The target is a putative nucleic acid binding protein from Rhodospirillales, and the binder is a nanobody. Residues are numbered sequentially along each chain.

Target sequence: MRLVIDCNIFISAALTPAGTCRLALAEAVKNHEILLSEEILEEYREVANRKKFVAIRDRIHVLIEEVALRATFASAVSSGEIPGISDEDDAVYVIVAVNEGADAIVTGNTRHFTAPSYGSALVVSAREFLDMVGG

Starting nanobody, the first template: QVQLVESGGGLVQSGDSLRLSCTASGRSVSTDFLGWYRQAPGKRRELVADILFDGSTYYADSVKGRFTISRDNTKDTVYLQMNSLKPEDTAVYYCNADDYRKGLEYWGKGTQVTVSS

Predicted structure:
């Protein structure tokens, strides 16, 4: 599958090494194409550097850089034509997903996104993603 | 206006339990990182516990096994169950909501917890 990954997946994966988000990230890296942009990568790094995460910061960055090394980088240039996006910070994920024809946006919290899909991309939880590919 | 209101603090004896709660108003916190911090007199504010929107938790070593953080997104509320309290847990406890997507943090005014020996 072609995937866009929300930054919260990395935080949860670092906090819970045997958790669903870590398993989803490992599956994505091994068997799928991860779509990324410079804007999304900047958000990953900014959130990883928050003071509250100092104890796990190195673990978060290891995961981010592993993904960045293997990802397909795309432009997040807005066409200005994706309806239903009300939050600019969520828009970068949706723009990349639509521009690149992603199959899914994998997020630790689907409530960040106002629609269940954008173009071909389904908005799915880490558990939903694992169920889709496991079955 | 976003507000965080803590409750449940008080004076207790060593070995007692307390439950703190913090309710947000003015916005939903269901996509936020939620946490509890504390500040003892003469010390820096320190993280006690975090809970992510997916239920993942992190605890400071000094409270691990004794404190439990939880959240109820339908009520925009975060809880801290504090068991086996010790005098060193004496502090003002602050609720934190981190809208990490926007780079904005919200803080409560704090609630005093005092543990006598």
């Amino acid at each position: 599958m072609r995937l866009v990954i929300d930054c919260n997946i990395f935080i949860s994966a670092a906090l819970t090494p045997a958790g669903t988000c870590r398993l989803a990230l490992a599956e994505a890296v091994k068997n799928h194409e991860i779509l990324l942009s410079e804007e999304i990568l900047e958000e990953y790094r900014e959130v990883a550097n928050r003071k509250k995460f100092v104890a796990i910061r190195d673990r978060i960055h290891v995961l981010i850089e592993e993904v960045a090394l293997r990802a397909t980088f795309a432009s997040a240039v807005s066409s200005g034509e994706i309806p239903g996006i009300s939050d600019e910070d969520d828009a970068v994920y949706v723009i990349v997903a639509v521009n690149e024809g992603a199959d899914a946006i994998v997020t630790g919290n689907t409530r960040h996104f106002t629609a269940p899909s954008y173009g071909s991309a389904l908005v799915v939880s880490a558990r939903e993603f694992l169920d889709m590919v496991g079955g | 206006q976003v507000q965080l209101v803590e409750s449940g603090g008080g004076l207790v004896q060593s070995g007692d339990s307390l439950r703190l709660s913090c309710t947000a108003s003015g916005r939903s916190v269901s996509t936020d990182f939620l946490g509890w911090y504390r500040q003892a007199p003469g010390k820096r504010r320190e993280l006690v516990a975090d809970i992510l929107f997916d239920g993942s938790t992190y605890y400071a070593d000094s409270v691990k096994g004794r404190f439990t953080i939880s959240r109820d997104n339908t009520k925009d509320t975060v809880y801290l169950q504090m068991n086996s309290l010790k005098p060193e847990d004496t502090a003002v406890y602050y609720c934190n909501a981190d809208d990490y997507r926007k780079g904005l943090e919200y803080w409560g005014k704090g609630t005093q917890v005092t543990v006598s020996s």

All structures here are computed models, and every reported effect on binding comes from a computed interface score rather than an experiment.

## Y58F

Flagging Y58F: probably indistinguishable from the template. Binder Y58, in CDR2, lies against target L15 and A55. Phenylalanine keeps the aromatic ring but loses the hydroxyl, and it rests on target L15, K52 and F53 instead. The tyrosine hydroxyl makes no hydrogen bond in the template, which may be why its removal costs little. The template keeps Y58.

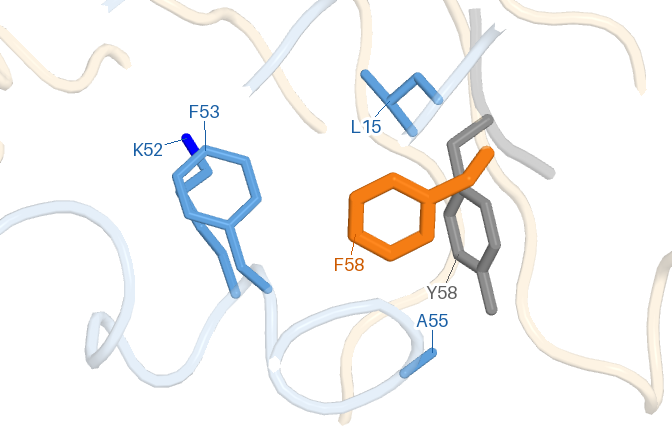
Y58F in CDR2, with the old side chain in gray, the new one in orange and target residues L15, K52, F53 and A55 in blue. In every panel, a dashed line is a polar contact in that particular model; the discussion ignores those that don't recur across predictions.

## D54R

Outcome of D54R: predicted to destabilize the complex with the target. In the template, binder D54 in CDR2 hydrogen-bonds to target S12. The substitution replaces a short, acidic side chain with a long, basic one, and the model no longer places the binder reliably. The likely reason is that arginine suits neither the space nor the polar contact that aspartate has at S12. D54 stays.

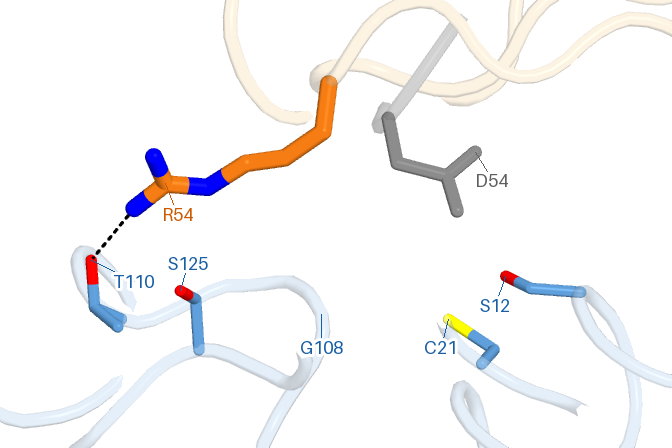
D54R in CDR2, shown with target residues S12, C21, G108, T110 and S125.

## D98E

The binding call for D98E against the target is a predicted gain. Binder D98, in CDR3, forms salt bridges with target R50 and K52. Glutamate carries the same charge on a longer side chain and keeps both bridges. Around it, the backbones of binder D99 and R101 gain hydrogen bonds to target R50, and the Y100 side chain gains one to target D6. Some contacts disappear, including the backbone hydrogen bond from binder S30 to target N109. The extra length may let the loop settle closer to R50, though the contacts at position 98 itself hardly change. E98 enters the template.

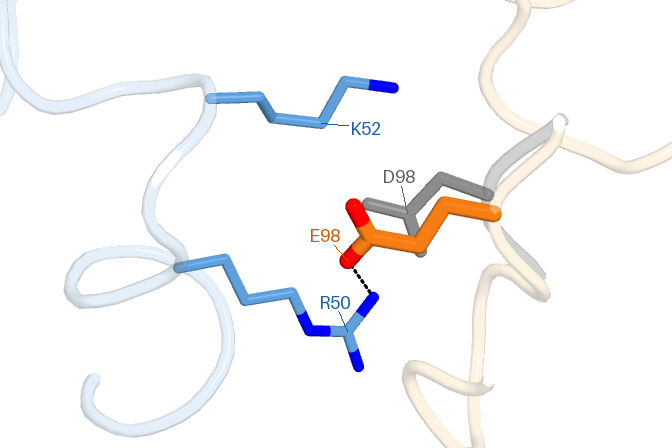
D98E in CDR3, shown with target residues R50 and K52.

## T31N

Logged T31N, with predicted affinity for the target improved. Binder T31, in CDR1, touches target N109 and H112 without hydrogen bonding to either. Asparagine hydrogen-bonds to both and still rests on H112. Its amide group probably suits this polar patch better than threonine's smaller side chain. Binder Y100 also gains a hydrogen bond to the backbone of target C7. N31 is carried forward.

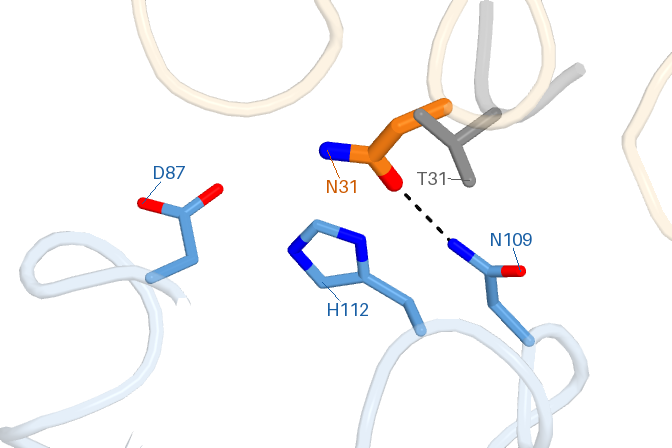
T31N in CDR1, shown with target residues D87, N109 and H112.

## D50Q

Flagging D50Q: probably tighter than the template. Binder D50, in CDR2, forms a salt bridge with target K52. Glutamine gives up that charge pairing, but its side chain hydrogen-bonds to the backbone of K52 and lies against target F53. A neutral, longer side chain may serve better here because it reaches both features, while binder E98 still pairs with K52. Q50 joins the template.

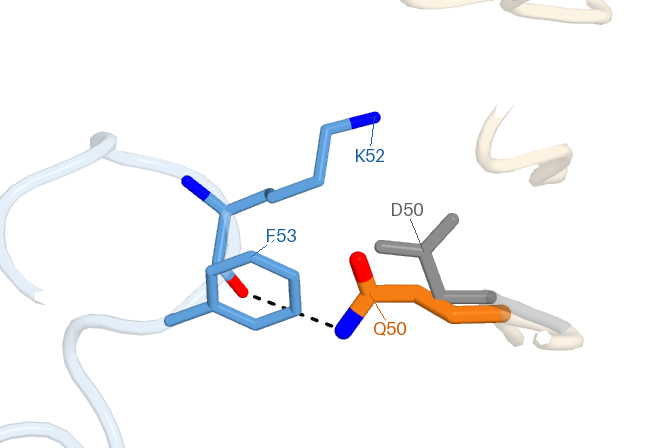
D50Q in CDR2, shown with target residues K52 and F53.

## Y100G

Outcome of Y100G: predicted to destabilize the complex strongly. Binder Y100 is a hub of CDR3. Its side chain lies against target D6, C7 and N8 and hydrogen-bonds to D6, to N8 and to the backbones of C7 and N8, while its own backbone hydrogen-bonds to target R50. Glycine has no side chain to supply most of this, and the model finds no dependable placement for the variant. Y100 is retained.

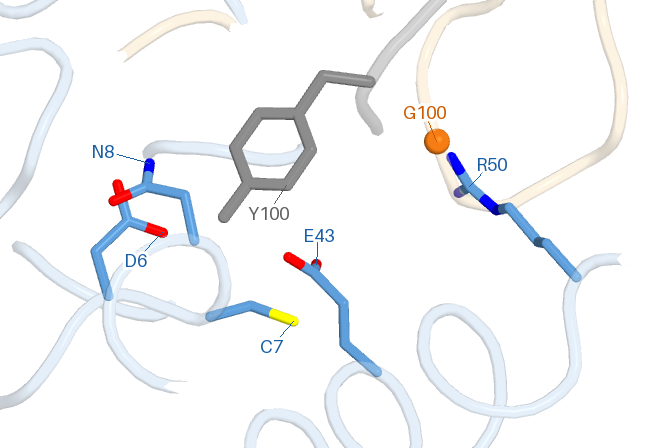
Y100G in CDR3, with the variant laid onto the template's pose beside target residues D6, C7, N8, E43 and R50.

## F53Y

The binding call for F53Y against the target is a large predicted loss. Binder F53, in CDR2, rests on target N8 and N109. Tyrosine adds only a hydroxyl, yet the variant has no trustworthy predicted pose. The added polar group may be poorly accommodated, but without reliable contacts that remains a guess. The template keeps F53.

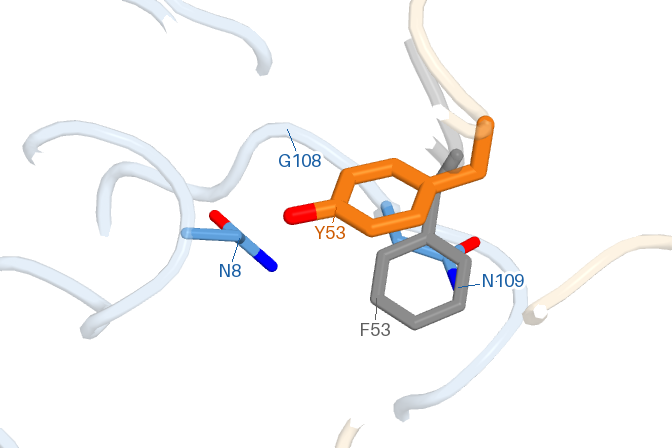
F53Y in CDR2, shown with target residues N8, G108 and N109.

## N31T

Logged N31T, with predicted affinity for the target much worsened. This substitution restores the starting residue in CDR1, now alongside Q50. Binder N31 hydrogen-bonds to target N109 and H112; threonine loses both bonds and only grazes target R111. Binder F33 also loses target V47, and Y100 loses its contact with D6 and its hydrogen bond to the C7 backbone. A new salt bridge from binder K102 to target D87 does not compensate. As before, the amide appears to fit this patch better. N31 remains.

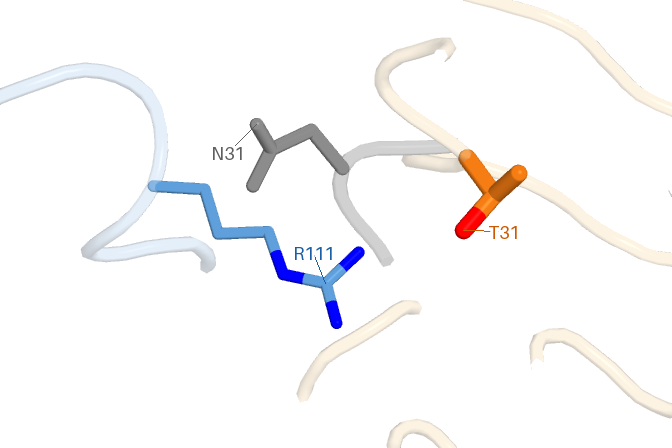
N31T in CDR1, with the old binder laid onto the new pose beside target residue R111.

## R101T

Flagging R101T: probably much looser than the template. Binder R101, in CDR3, forms salt bridges with target D6, E43 and D90, hydrogen-bonds to Y93 and lies against D89 and Y93. Threonine is short and uncharged, so it cannot form those salt bridges, and the predicted pose is no longer reliable. Loss of positive charge in an acidic pocket is the likely cause. R101 is kept.

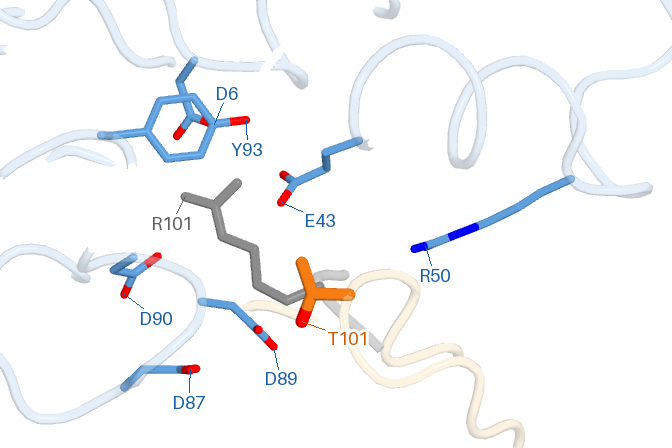
R101T in CDR3, with the variant laid onto the template's pose beside target residues D6, E43, R50, D87, D89, D90 and Y93.

## R101N

Outcome of R101N: predicted to destabilize the complex strongly. Asparagine faces the same acidic group on the target: D6, E43 and D90. Unlike threonine it carries an amide, but it too is neutral and shorter than arginine, and again no reliable pose emerges. Polarity alone does not appear to replace the positive charge. The template is unchanged.

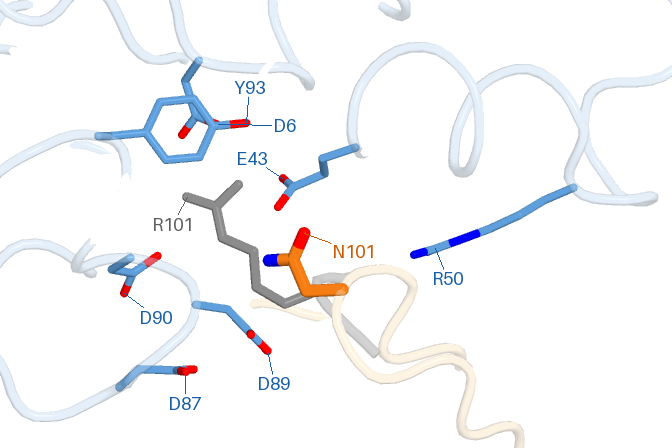
R101N in CDR3, with the variant laid onto the template's pose beside target residues D6, E43, R50, D87, D89, D90 and Y93.

## G103R

The binding call for G103R against the target is a large predicted loss. Binder G103, in CDR3, makes only slight contact with target R50. Arginine reaches target E46 and rests against it, a plausible pairing of opposite charges. Elsewhere, however, binder F33 loses target V47 and K52, and Y100 loses its contact with D6. The bulk of the new side chain may disturb these better-placed neighbors. G103 stays.

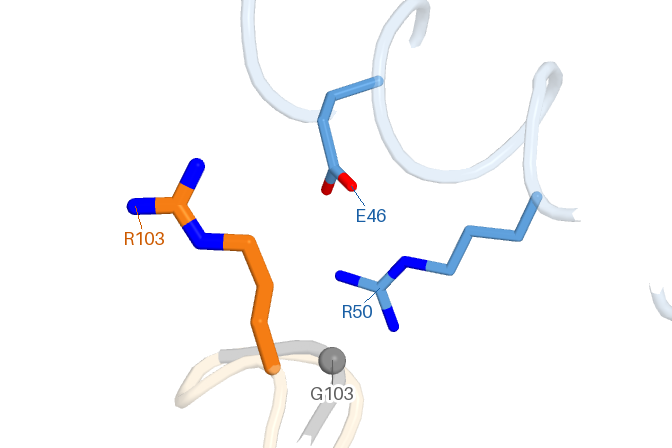
G103R in CDR3, shown with target residues E46 and R50.

## Y100F

Logged Y100F, with predicted affinity for the target much worsened. Phenylalanine preserves the aromatic ring of binder Y100 and removes only the hydroxyl, yet the pose becomes unreliable. The ring alone therefore seems insufficient: the hydrogen bonds to target D6, C7 and N8 need a polar group that phenylalanine lacks. Y100 is retained.

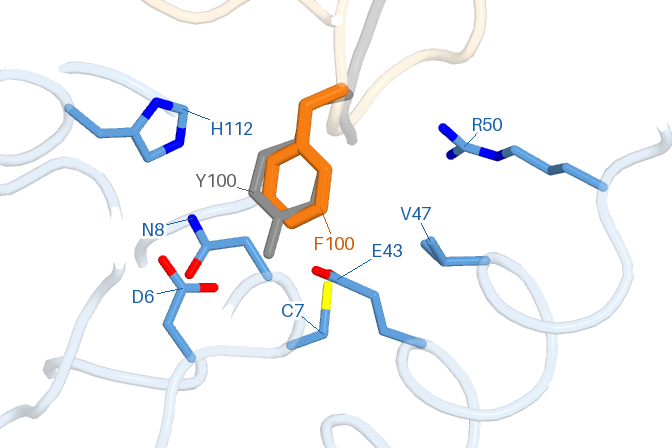
Y100F in CDR3, shown with target residues D6, C7, N8, E43, V47, R50 and H112.

## E98D

Flagging E98D: probably much looser than the template. This substitution returns CDR3 position 98 to its starting residue. Binder E98 bridges target R50 and K52; aspartate has the same charge but a shorter reach, and the model gives no confident placement. Aspartate does form both bridges in the starting design, so the severity of this loss probably depends on the substitutions made since. E98 remains.

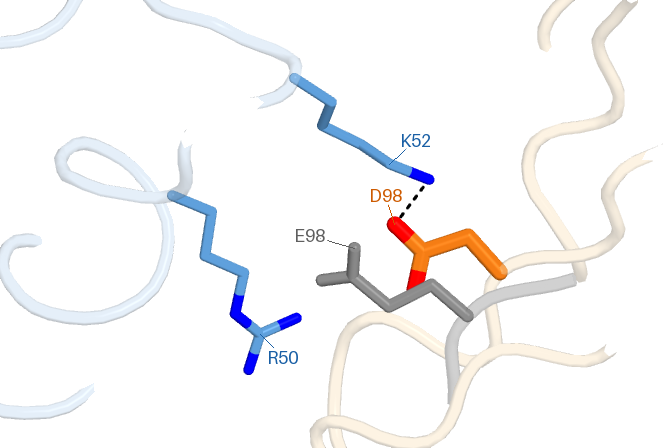
E98D in CDR3, shown with target residues R50 and K52.

## Q50W

Outcome of Q50W: predicted to stabilize the complex with the target. Binder Q50, in CDR2, lies against target F53 and hydrogen-bonds to the backbone of K52. Tryptophan keeps that hydrogen bond and spreads over target I11, L15, K52, F53 and I56. Its large aromatic surface probably suits this mostly hydrophobic patch. Binder E105 also gains a salt bridge with target K52, while L52 gives up its contact with L15. W50 enters the template.

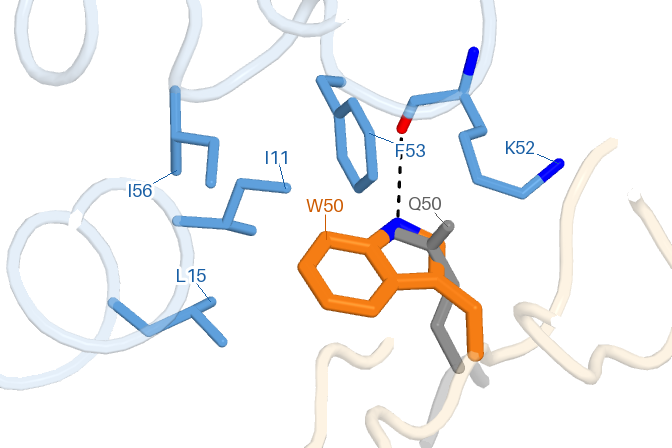
Q50W in CDR2, shown with target residues I11, L15, K52, F53 and I56.

## F33M

The binding call for F33M against the target is a predicted loss. Binder F33, in CDR1, rests on target I11, V47, K52 and F53. Methionine is also hydrophobic but touches only K52 and F53. The flat aromatic ring probably covers this patch more fully than the flexible, unbranched chain. The backbone hydrogen bond from binder S30 to target N109 is lost as well. F33 stays.

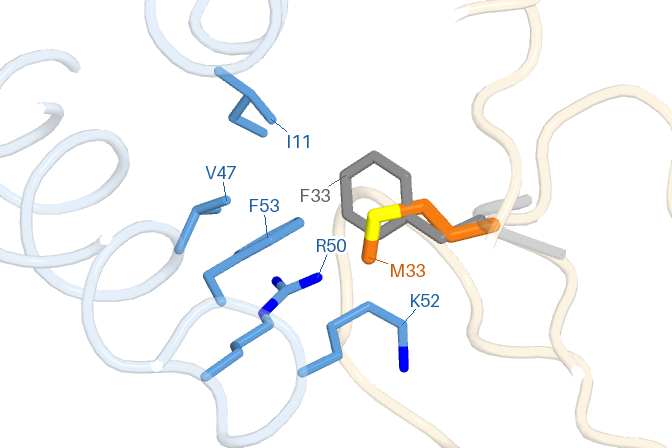
F33M in CDR1, shown with target residues I11, V47, R50, K52 and F53.

## F53Y, with W50 in the template

Logged F53Y again, with predicted affinity for the target much worsened. This time the pose is readable: tyrosine hydrogen-bonds to target N8 and lies against N8, G108 and N109. Locally that looks like an improvement. Losses appear elsewhere, in the contacts of binder S30 with N109, L52 with S12, and Y100 with the C7 backbone, but they do not clearly explain so large a drop. F53 is kept.

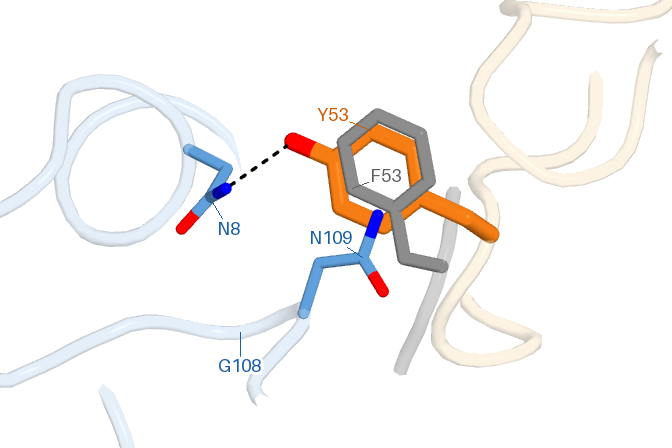
F53Y in CDR2 of the W50 template, shown with target residues N8, G108 and N109.

## Y100G, with W50 in the template

Flagging Y100G: probably much looser than the template, as it was before W50. Glycine keeps the backbone hydrogen bond to target R50, but every side-chain contact with target D6, C7 and N8 is gone. The backbone bond evidently cannot stand in for the tyrosine side chain in the model. Y100 remains.

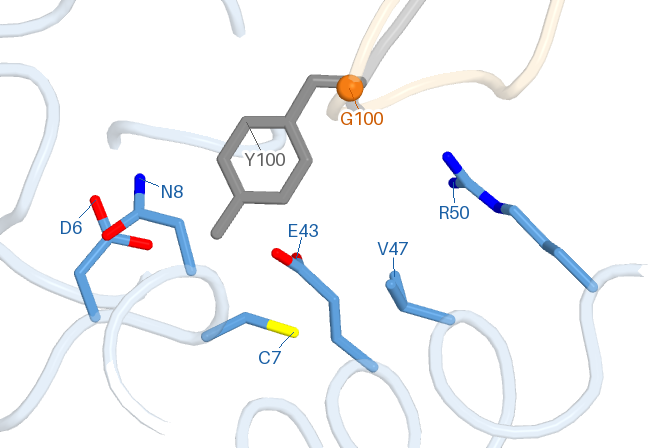
Y100G in CDR3 of the W50 template, shown with target residues D6, C7, N8, E43, V47 and R50.

## R101K

Outcome of R101K: predicted to destabilize the complex with the target, though less severely than threonine or asparagine. Lysine keeps the positive charge and the salt bridge with target E43, but loses those with D6 and D90, along with the contact with Y93 and the backbone hydrogen bond to R50. Arginine's larger charged group probably engages several acidic residues better. R101 stays.

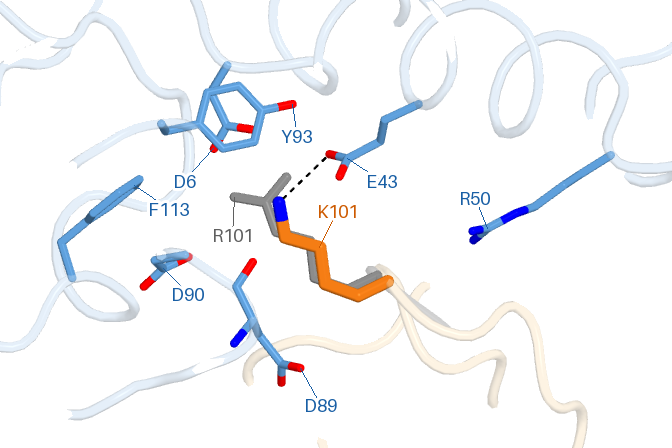
R101K in CDR3, shown with target residues D6, E43, R50, D89, D90, Y93 and F113.

## The best design and what the target favors

The best design is the template carrying T31N, D50W (reached through glutamine) and D98E. It is predicted to bind far better than the starting nanobody.

Final nanobody: QVQLVESGGGLVQSGDSLRLSCTASGRSVSNDFLGWYRQAPGKRRELVAWILFDGSTYYADSVKGRFTISRDNTKDTVYLQMNSLKPEDTAVYYCNAEDYRKGLEYWGKGTQVTVSS

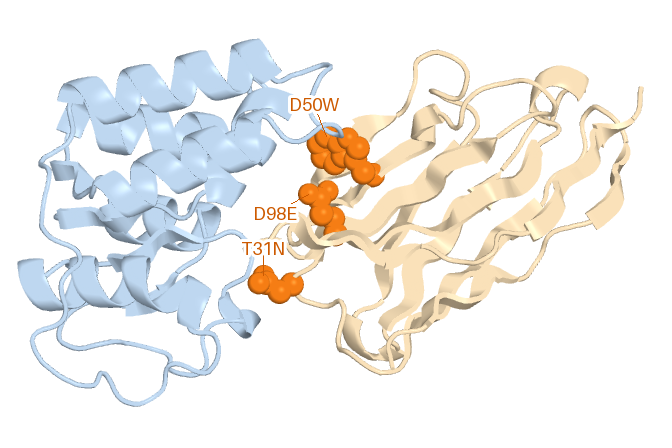
The whole final complex, with the target in pale blue, the binder in pale orange and the side chains that differ from the start, N31, W50 and E98, as orange spheres.

The predictions favor a CDR3 that meets the target's charged residues with opposite charges. Position 101 wants arginine, facing target D6, E43 and D90; lysine is a partial substitute, and short neutral side chains fare much worse. Position 98 wants an acid facing target R50 and K52, with glutamate preferred over aspartate in both templates tested. Position 100 wants tyrosine, since both its ring and its hydroxyl appear to matter beside D6, C7 and N8.

The hydrophobic patch around target I11, L15, V47, F53 and I56 favors broad aromatic side chains: tryptophan at position 50 and phenylalanine, rather than methionine, at position 33. Position 31 favors asparagine, which hydrogen-bonds to target N109 and H112.

Some positions call for restraint. Position 53 favors phenylalanine over tyrosine in both templates, for reasons the contacts leave open. Position 54 favors aspartate beside target S12 over a long basic side chain, and position 103 favors glycine over bulky arginine. Position 58 appears to tolerate either tyrosine or phenylalanine. Binder D99 sits near target D89, a like-charge pairing that no variant here examines.